# Binding a DUF971 Domain: Substitutions Across a Two-Strand Site

Just past the end of one of the target's strands sits an arginine, a long, positively charged side chain that can pair with an acid or lie flat against a ring. It belongs to a DUF971 domain-containing protein from a Chloroflexota bacterium, and a 64-residue minibinder was docked around it. Structures and outcomes alike were computed by a prediction model; nothing here was measured in an assay.

Target sequence: MCAPCLHGASEIVGATHMTETSPASTPTDIEMDTRGRRLRFVWADGRRSDYDWEYLRWRCPCATCSGEGEFAGELKDRTELQPEEIEMVDIELVGRYAVKPIWRNGHDTGLYTFRNLRALAEMDNLLS

Starting binder sequence: DEYFRVNLNDFYDFFYARYAGDASYADYAPFFDYPAGNGPDYAYFLALMRRAWREFKRRVRRRQ

A model of the two together, with the target as the first chain:
């Protein structure tokens, strides 16, 4: 699989840190399409997924947006987002496990793991 | 108009080639697979990845 399989196991994935990761959750390519307002992935199993920027913004997993503990999160009761909140101006890679969108209004706290992105695509039928 | 497509294995190879000789690289290698809080070592790793990613994207755009 990947070089991290040779690192010492950690308690969160202990010996399982060295376990297989699925081709379905391992992207091989990322495409940003600003004109179409899309973020796209090609996965190691050959499938492709395609995410509208607003779709992703509503599903930001960070604690501020989605809540933590008794905090319900700031997006819970929102019915719309402003243009600056849904303009994806860049992305950053985080290790080999996640991507972080950078939004026009400065929001940059959403860490979307590749596993989560693949799960979203399967759940909402975004694969082709 | 910011359009780009990148191959991630090409980026990881690019990153490895630039930073694997860094004396601290072994301390950072676990960060490839999971976050390690907000400590200075993790922050430094993120800064290295961000720098490499910016440069890699520039190279890819020149070819597309």
């Amino acid at each position: 699989m990947c070089a991290p399989c040779l690192h010492g196991a950690s308690e969160i994935v202990g010996a399982t840190h060295m376990t297989e990761t699925s081709p379905a959750s391992t992207p091989t390519d990322i495409e940003m399409d600003t004109r179409g307002r899309r973020l796209r992935f090609v996965w190691a199993d050959g499938r492709r997924s395609d995410y509208d920027w607003e779709y992703l913004r509503w599903r930001c997993p960070c604690a501020t947006c989605s809540g933590e503990g008794e905090f319900a999160g700031e997006l819970k009761d929102r019915t719309e987002l402003q243009p600056e909140e849904i303009e994806m101006v860049d992305i950053e890679l985080v290790g080999r496990y996640a991507v972080k969108p950078i939004w026009r209004n400065g929001h940059d706290t959403g860490l979307y793991t590749f596993r989560n992105l693949r799960a979203l695509a399967e759940m909402d039928n975004l694969l082709s | 108009d910011e359009y780009f497509r990148v191959n991630l294995n090409d980026f990881y190879d690019f990153f490895y080639a630039r930073y694997a000789g860094d004396a601290s690289y072994a301390d950072y290698a676990p960060f490839f697979d999971y976050p390690a809080g907000n400590g200075p070592d993790y922050a430094y790793f993120l800064a290295l990845m961000r720098r490499a990613w910016r440069e890699f994207k520039r190279r890819v755009r020149r070819r597309q």

That arginine is R96 of the target. In the starting model it was touched by two binder aromatics, Y12 and F32. Nearby, the binder's first strand (F4, R5, V6) ran along target residues D29 to M32, with backbone hydrogen bonds to I30 and M32. The binder's third helix lay over the target strand from V89 to V94, a stretch that mixes greasy residues (I91, L93) with acids (D90, E92). A binder loop, residues 31 to 37, reached toward target residues H17 and Y97.

## N7->D + Y12->E + Y34->R + K57->E

The first step changed four binder residues, and N7->D + Y12->E + Y34->R + K57->E was likely a setback, a large one by prediction. In the parent sequence, N7 lay near target T28 and D29, Y12 rested on R96, Y34 on H17, and K57 formed a salt bridge with D90. The model found no reliable placement for the variant, so its new contacts cannot be read. Putting an acid opposite D90 invites repulsion and may have contributed, but the four changes were never separated. The parent stayed unchanged.

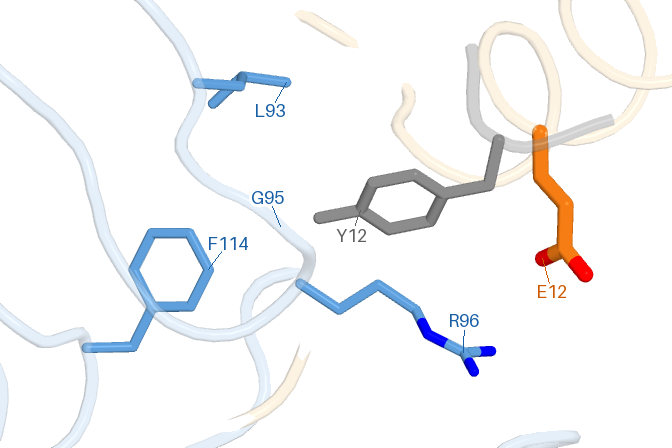
Y12->E in the variant laid onto the earlier design's pose, with the old side chain in gray, the new one in orange and target residues L93, G95, R96 and F114 in blue. The close-ups each come from a single predicted structure, whose polar contacts are dashed; the text counts only contacts that most of the models share.

## E2->K

Following E2->K, the target was predicted to be bound about as well as by the parent sequence. E2 sits in the loop at the binder's N-terminus, where its backbone had hydrogen-bonded to target T34. K2 gave up that bond and merely lay near M32, T34 and V89. Reversing the charge made little predicted difference, which suggests that this side chain was doing little work at the edge of the interface. E2 was kept.

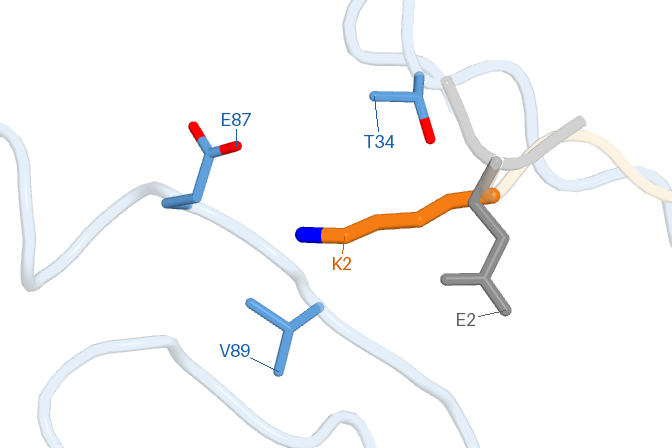
E2->K beside target residues T34, E87 and V89.

## Y3->S + M49->Q

Basically, Y3->S + M49->Q pushed predicted binding upward, by a plain margin. Y3, in the loop before the first strand, had hydrogen-bonded to target E31 and lain against E31 and D33. S3 instead hydrogen-bonded to T34, through both that residue's backbone and its side chain. On the third helix, M49 had only touched G95; Q49 kept that contact, added V94 and hydrogen-bonded to the backbone of G95. The backbone bond from E2 to T34 was lost. Small or polar side chains that can hydrogen-bond plausibly suit these spots, though the pair was not split. Both substitutions were carried forward into the new parent sequence.

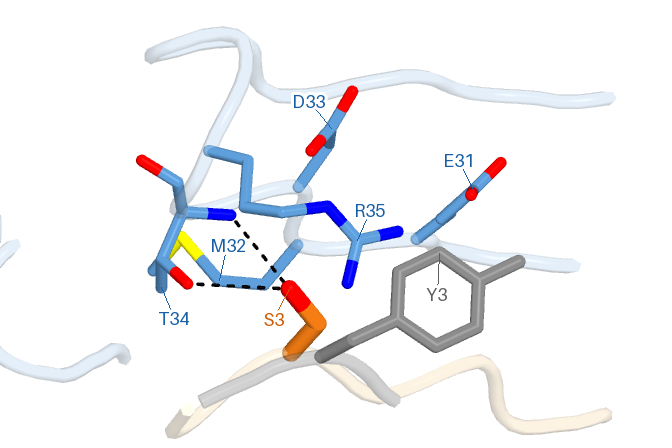
Y3->S with target residues E31, M32, D33, T34 and R35.

## E2->I + F11->A + F45->W + R54->E

In the E2->I + F11->A + F45->W + R54->E variant, recognition of the target was predicted to be intact. I2 stayed near target M32 and T34, much as E2 had. On the first helix, F11 had rested on L93, and A11 only grazed it. On the third helix, W45 lost the contact F45 had made with G95, while E54 placed an acid near D90, where R54 had held no steady contact. Q49 picked up contact with L93, which may have made up for part of the loss, but the contacts don't fully explain the even result. The parent was retained.

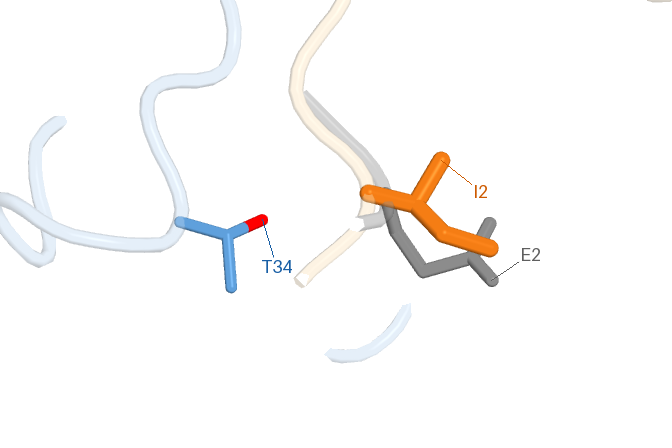
E2->I next to target residue T34.

## R50->P

What R50->P did to binding, by prediction, was weaken it. R50, on the third helix, had lain along target E92 and formed a salt bridge with it, despite a like charge nearby at K100. P50 made no steady contact with the target, and F45 also came away from G95. Proline carries no charge to offer E92 and fits poorly within a helix, so either property could account for the loss. R50 remained in the parent.

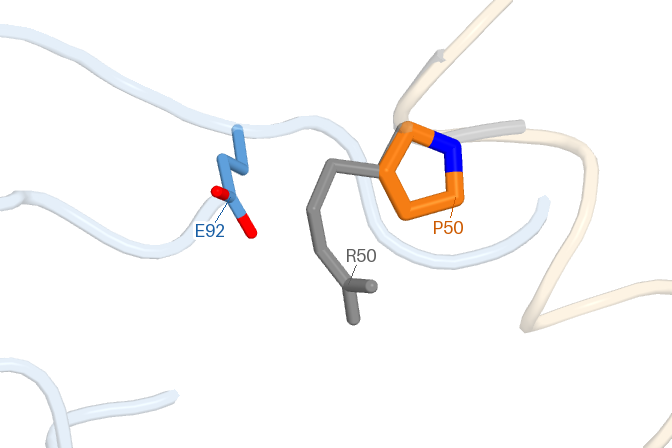
R50->P near target residue E92.

## F11->L

F11->L was likely a setback, of plain size. Both the original phenylalanine and the new leucine rested on target L93, and binder W53 even gained contact with E92. The listed contacts therefore don't explain the drop. Leucine lacks the flat ring of phenylalanine, which may matter here, but the earlier F11->A group broke even, so a strict need for an aromatic is not established. F11 was kept.

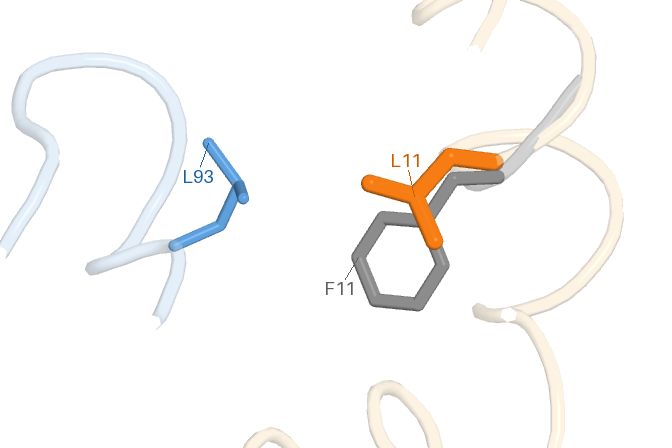
F11->L against target residue L93.

## S3->R + F45->Y

Following S3->R + F45->Y, the target was predicted to be bound about as well as by the parent sequence. S3 gave up its hydrogen bonds to target T34; R3 formed a salt bridge with D33 instead, with the like charge of R40 close by. Y45 lost the contact F45 had made with G95. Around them, E2 regained a backbone bond to T34, while F4 came away from M32 and I91. The new charge pairing may have paid for the lost contacts. Neither substitution was carried forward.

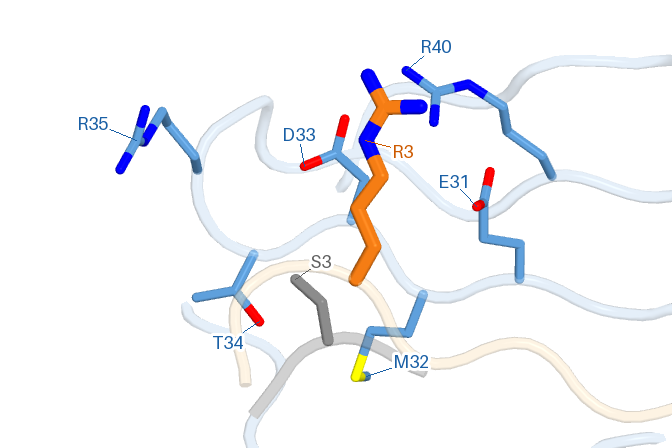
S3->R among target residues E31, M32, D33, T34, R35 and R40.

## Y12->W + F32->Y

Basically, Y12->W + F32->Y pushed predicted binding nowhere. W12 still lay on target R96 and reached G95 as well. In the loop, Y32 kept its backbone bond to R96 and its contact with that side chain, but lost G95. Elsewhere, Q49 and K57 gained hydrogen bonds to the backbones of L93 and I91, while D33 lost a salt bridge with R96 and F45 its contact with G95. Swapping one aromatic for another probably preserved the character of the surface around R96. The parent stayed as it was.

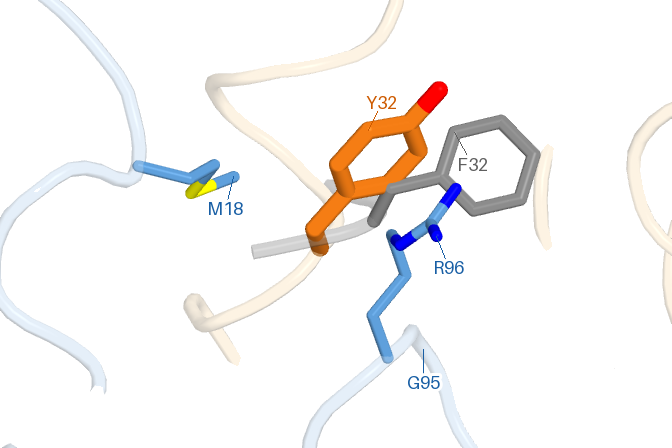
F32->Y with target residues M18, G95 and R96.

## F32->A + W53->F

In the F32->A + W53->F variant, recognition of the target was predicted to be intact. A32 kept the contacts with target G95 and R96 and the backbone bond to R96. On the third helix, W53 had hydrogen-bonded to the backbone of I91 and covered I91 and L93; F53 lost the bond but covered I91, E92 and L93. K57 gained a bond to the I91 backbone and L46 a contact with V94. Against that, D33 lost its salt bridge with R96, Y42 its hydrogen bond to Y97, and F45 its contact with G95. Phenylalanine probably served because it is still large and greasy. The parent kept F32 and W53.

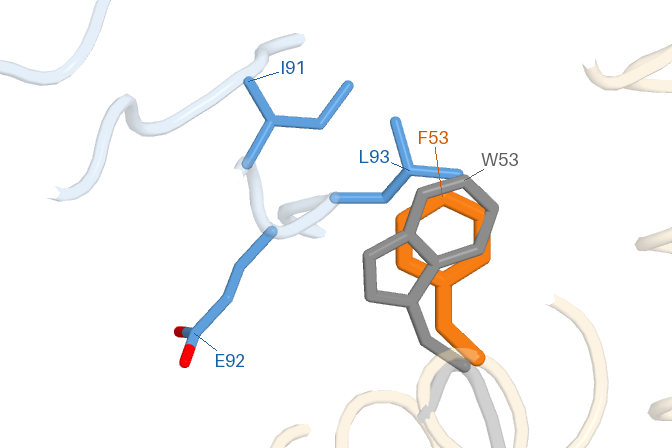
W53->F over target residues I91, E92 and L93.

## F31->Y + Y42->V + W53->D + R61->Y

What F31->Y + Y42->V + W53->D + R61->Y did to binding was weaken it, according to the model. Y31 stayed near target Y97, V42 lost the hydrogen bond to Y97, and Y61, like R61, had no steady contact. D53 gave up the coverage of I91 and L93 and set an acid beside E92. N7 gained a hydrogen bond to D29, and L8 moved from L93 to D29 and F114; S3 lost one of its bonds to T34, and F45 its contact with G95. A small acid is a poor match for a greasy patch next to another acid, a likely but unisolated cause. None of the four was carried forward.

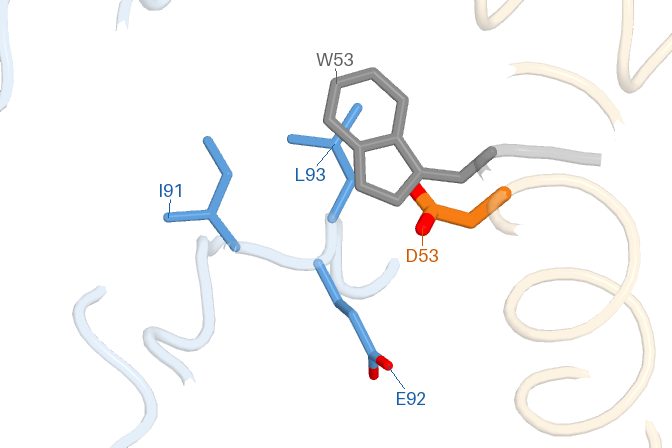
W53->D near target residues I91, E92 and L93.

## E2->L + K57->N

E2->L + K57->N was likely a wash. L2 lay near target T34, much as E2 had. N57 lost the salt bridge with D90, but binder R61 formed one with the same residue. W53 also touched E92 and N7 hydrogen-bonded to D29, while S3 lost one bond to T34. The replacement positive charge from R61 may explain why losing K57 cost so little. The parent was not changed.

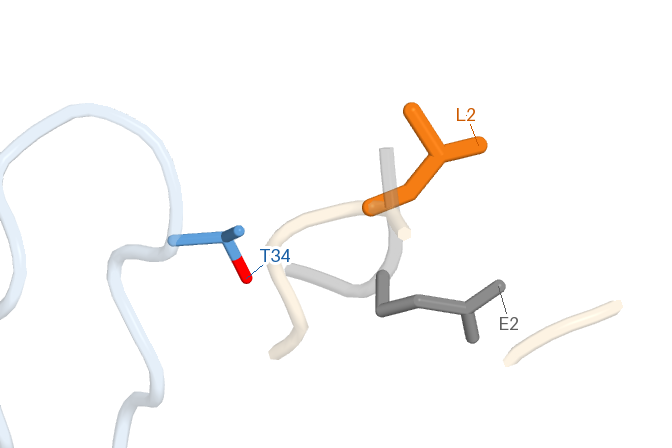
E2->L beside target residue T34.

## F32->L

Following F32->L, the target was predicted to be bound better than by the parent sequence, by a plain margin. L32 kept everything F32 had made directly: contact with target G95 and R96, and the backbone bond to R96. The differences lay around it. Y12 gained contact with G95 and a hydrogen bond to its backbone, and Q49 bonded to the backbone of L93. In exchange, F45 left G95, Q49 left V94, and R50 lost its salt bridge with E92. Leucine's smaller side chain may have let its neighbors settle closer, though the contacts cannot prove it. L32 entered the parent sequence.

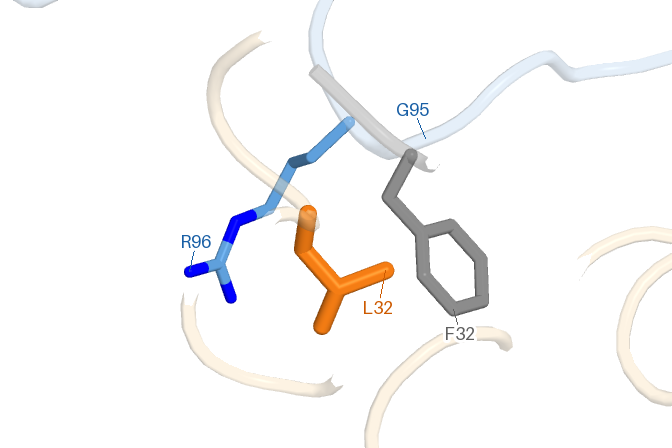
F32->L with target residues G95 and R96.

## E2->R + F31->Y + P35->E + G37->I

Basically, E2->R + F31->Y + P35->E + G37->I pushed predicted binding upward, again plainly. The binder's placement moved, and all four positions gained contacts. R2 touched target V89 and hydrogen-bonded to its backbone. Y31 touched C5 and bonded to the backbones of C5 and L6. E35 kept P35's contact with Y97, added a backbone bond to H17 and formed a salt bridge with R115. I37 rested on A15, where G37 had touched nothing, and Y34 reached M18. An acid facing R115 is a sensible charge match, but the credit belongs to the group. All four were carried forward.

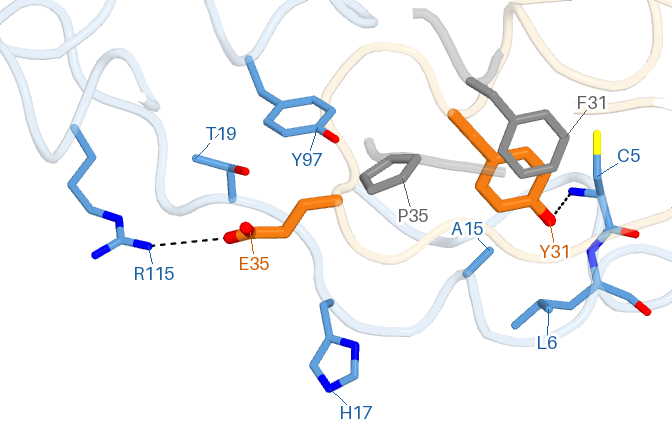
P35->E and F31->Y among target residues C5, L6, A15, H17, T19, Y97 and R115.

## F4->M + L8->E + Y28->E + A36->V

In the F4->M + L8->E + Y28->E + A36->V variant, recognition of the target was predicted to be far poorer. M4 kept its backbone bond to target M32 and its contact with I91, but not the side-chain contact with M32. E8 kept the backbone bond to T28 and lost contact with P27, T28 and I30. E28 lost I12, and V36 drifted from G14, A15 and Y97. The placement shifted, and Y12 and L32 came away from G95, with L32 also losing its bond to R96. W53 gained E92 and R61 a salt bridge with D90. Placing a charge at position 8, against greasy P27 and I30, probably hurt, though four changes came together. The parent was kept.

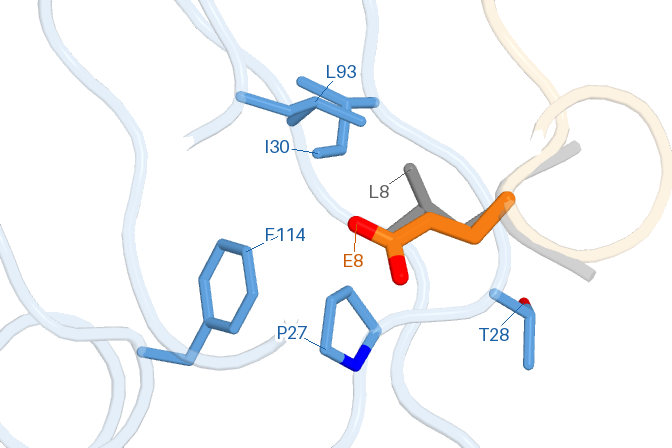
L8->E near target residues P27, T28, I30, L93 and F114.

## D33->N

What D33->N did to binding, by prediction, was weaken it. D33, in the loop, had formed a salt bridge with target R96 and two backbone hydrogen bonds with T19. N33 held none of these and only lay near M18, while L8 gained contact with L93. Asparagine is nearly the same size as aspartate but neutral, so the lost charge is a reasonable explanation. D33 stayed.

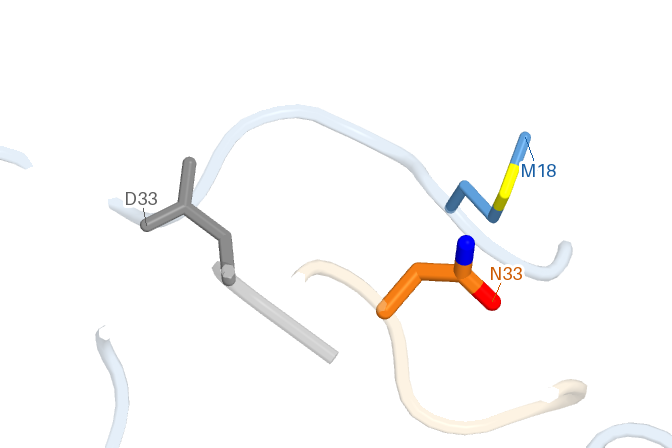
D33->N near target residue M18, with the old binder laid onto the new pose.

## G39->A

G39->A was likely a setback, and a large one. Neither residue touched the target directly. Even so, the binder's placement shifted: Y12 lost its contact with target G95 and its bond to that backbone, Y34 lost M18, and L8 gained L93. Glycine allows backbone shapes that alanine does not, so the added methyl may have disturbed the loop. G39 was retained.

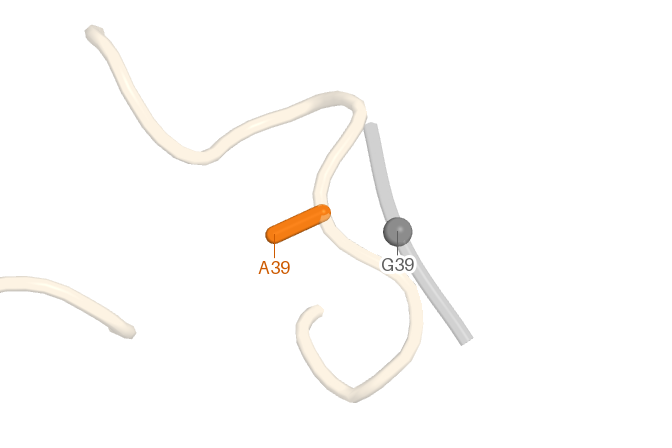
G39->A with the old binder laid onto the new pose, no target residue being close enough to draw.

## N7->S

Following N7->S, the target was predicted to be bound about as well as by the parent sequence. Both side chains lay near target T28 and D29 without firm contact. One small polar residue replaced another, which plausibly explains the even result. N7 stayed in the parent.

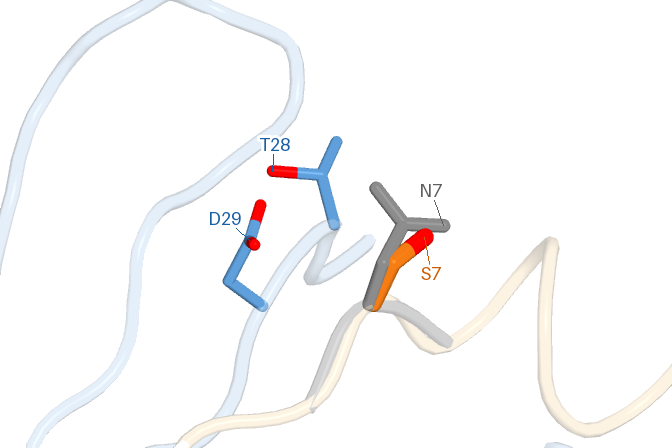
N7->S beside target residues T28 and D29.

## D33->E

Basically, D33->E pushed predicted binding downward, and far. E33 kept the negative charge but made no steady contact with the target, losing both the salt bridge with R96 and the backbone bonds to T19. The placement shifted; Y12 and L32 left G95, and L32 lost its backbone bond to R96. The side chain is only one carbon longer, so size as well as charge seems to matter here. The parent kept D33.

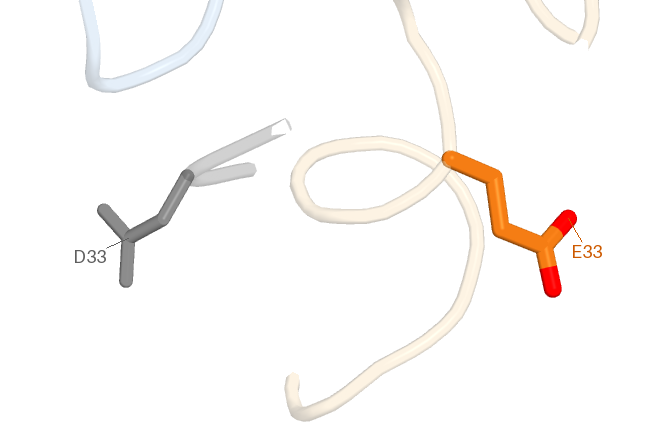
D33->E with the old binder laid onto the new pose, no target residue being close enough to draw.

## The resulting design

The overall best was the parent sequence set by the E2->R group. It differs from the start by E2->R, Y3->S, F31->Y, F32->L, P35->E, G37->I and M49->Q, and is predicted to bind far better than the start, with a confidently modelled interface.

Final binder sequence: DRSFRVNLNDFYDFFYARYAGDASYADYAPYLDYEAINGPDYAYFLALQRRAWREFKRRVRRRQ

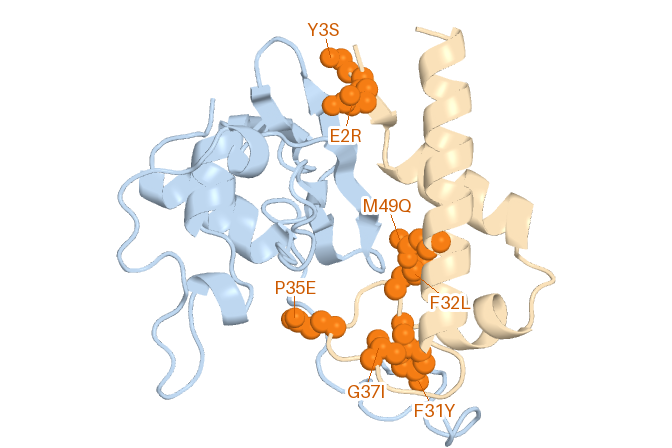
The whole final complex, with the target in pale blue, the binder in pale orange and the side chains that differ from the start as orange spheres.

## What this target wants from a binder

The predictions favor a strand laid along target residues T28 to M32, with a greasy residue at binder position 8 over P27 and I30. A charge there appeared only in a group that did far worse. Position 3 did well with serine near T34, and arginine facing D33 was an even trade within its pair. Position 2 tolerated lysine and, in groups, isoleucine or leucine; arginine belonged to a favorable group.

Around R96, the predictions favor aspartate at position 33, since neither asparagine nor glutamate replaced it. Leucine at 32 beat phenylalanine, and an aromatic at 12 served well. Tyrosine at 31, glutamate at 35 facing R115 and isoleucine at 37 look promising together, but their separate shares are unknown. G39 is best left alone.

Over the strand from V89 to V94, the predictions favor a large aromatic at 53 and arginine at 50. Phenylalanine at 11 did better than leucine, though alanine passed in a group. Glutamine at 49 is supported only alongside serine at 3. A positive charge facing D90, from K57 or R61, fits the results. Acids near D90 and E92 deserve caution: they appeared in two losing groups, though R54->E sat in a group that broke even.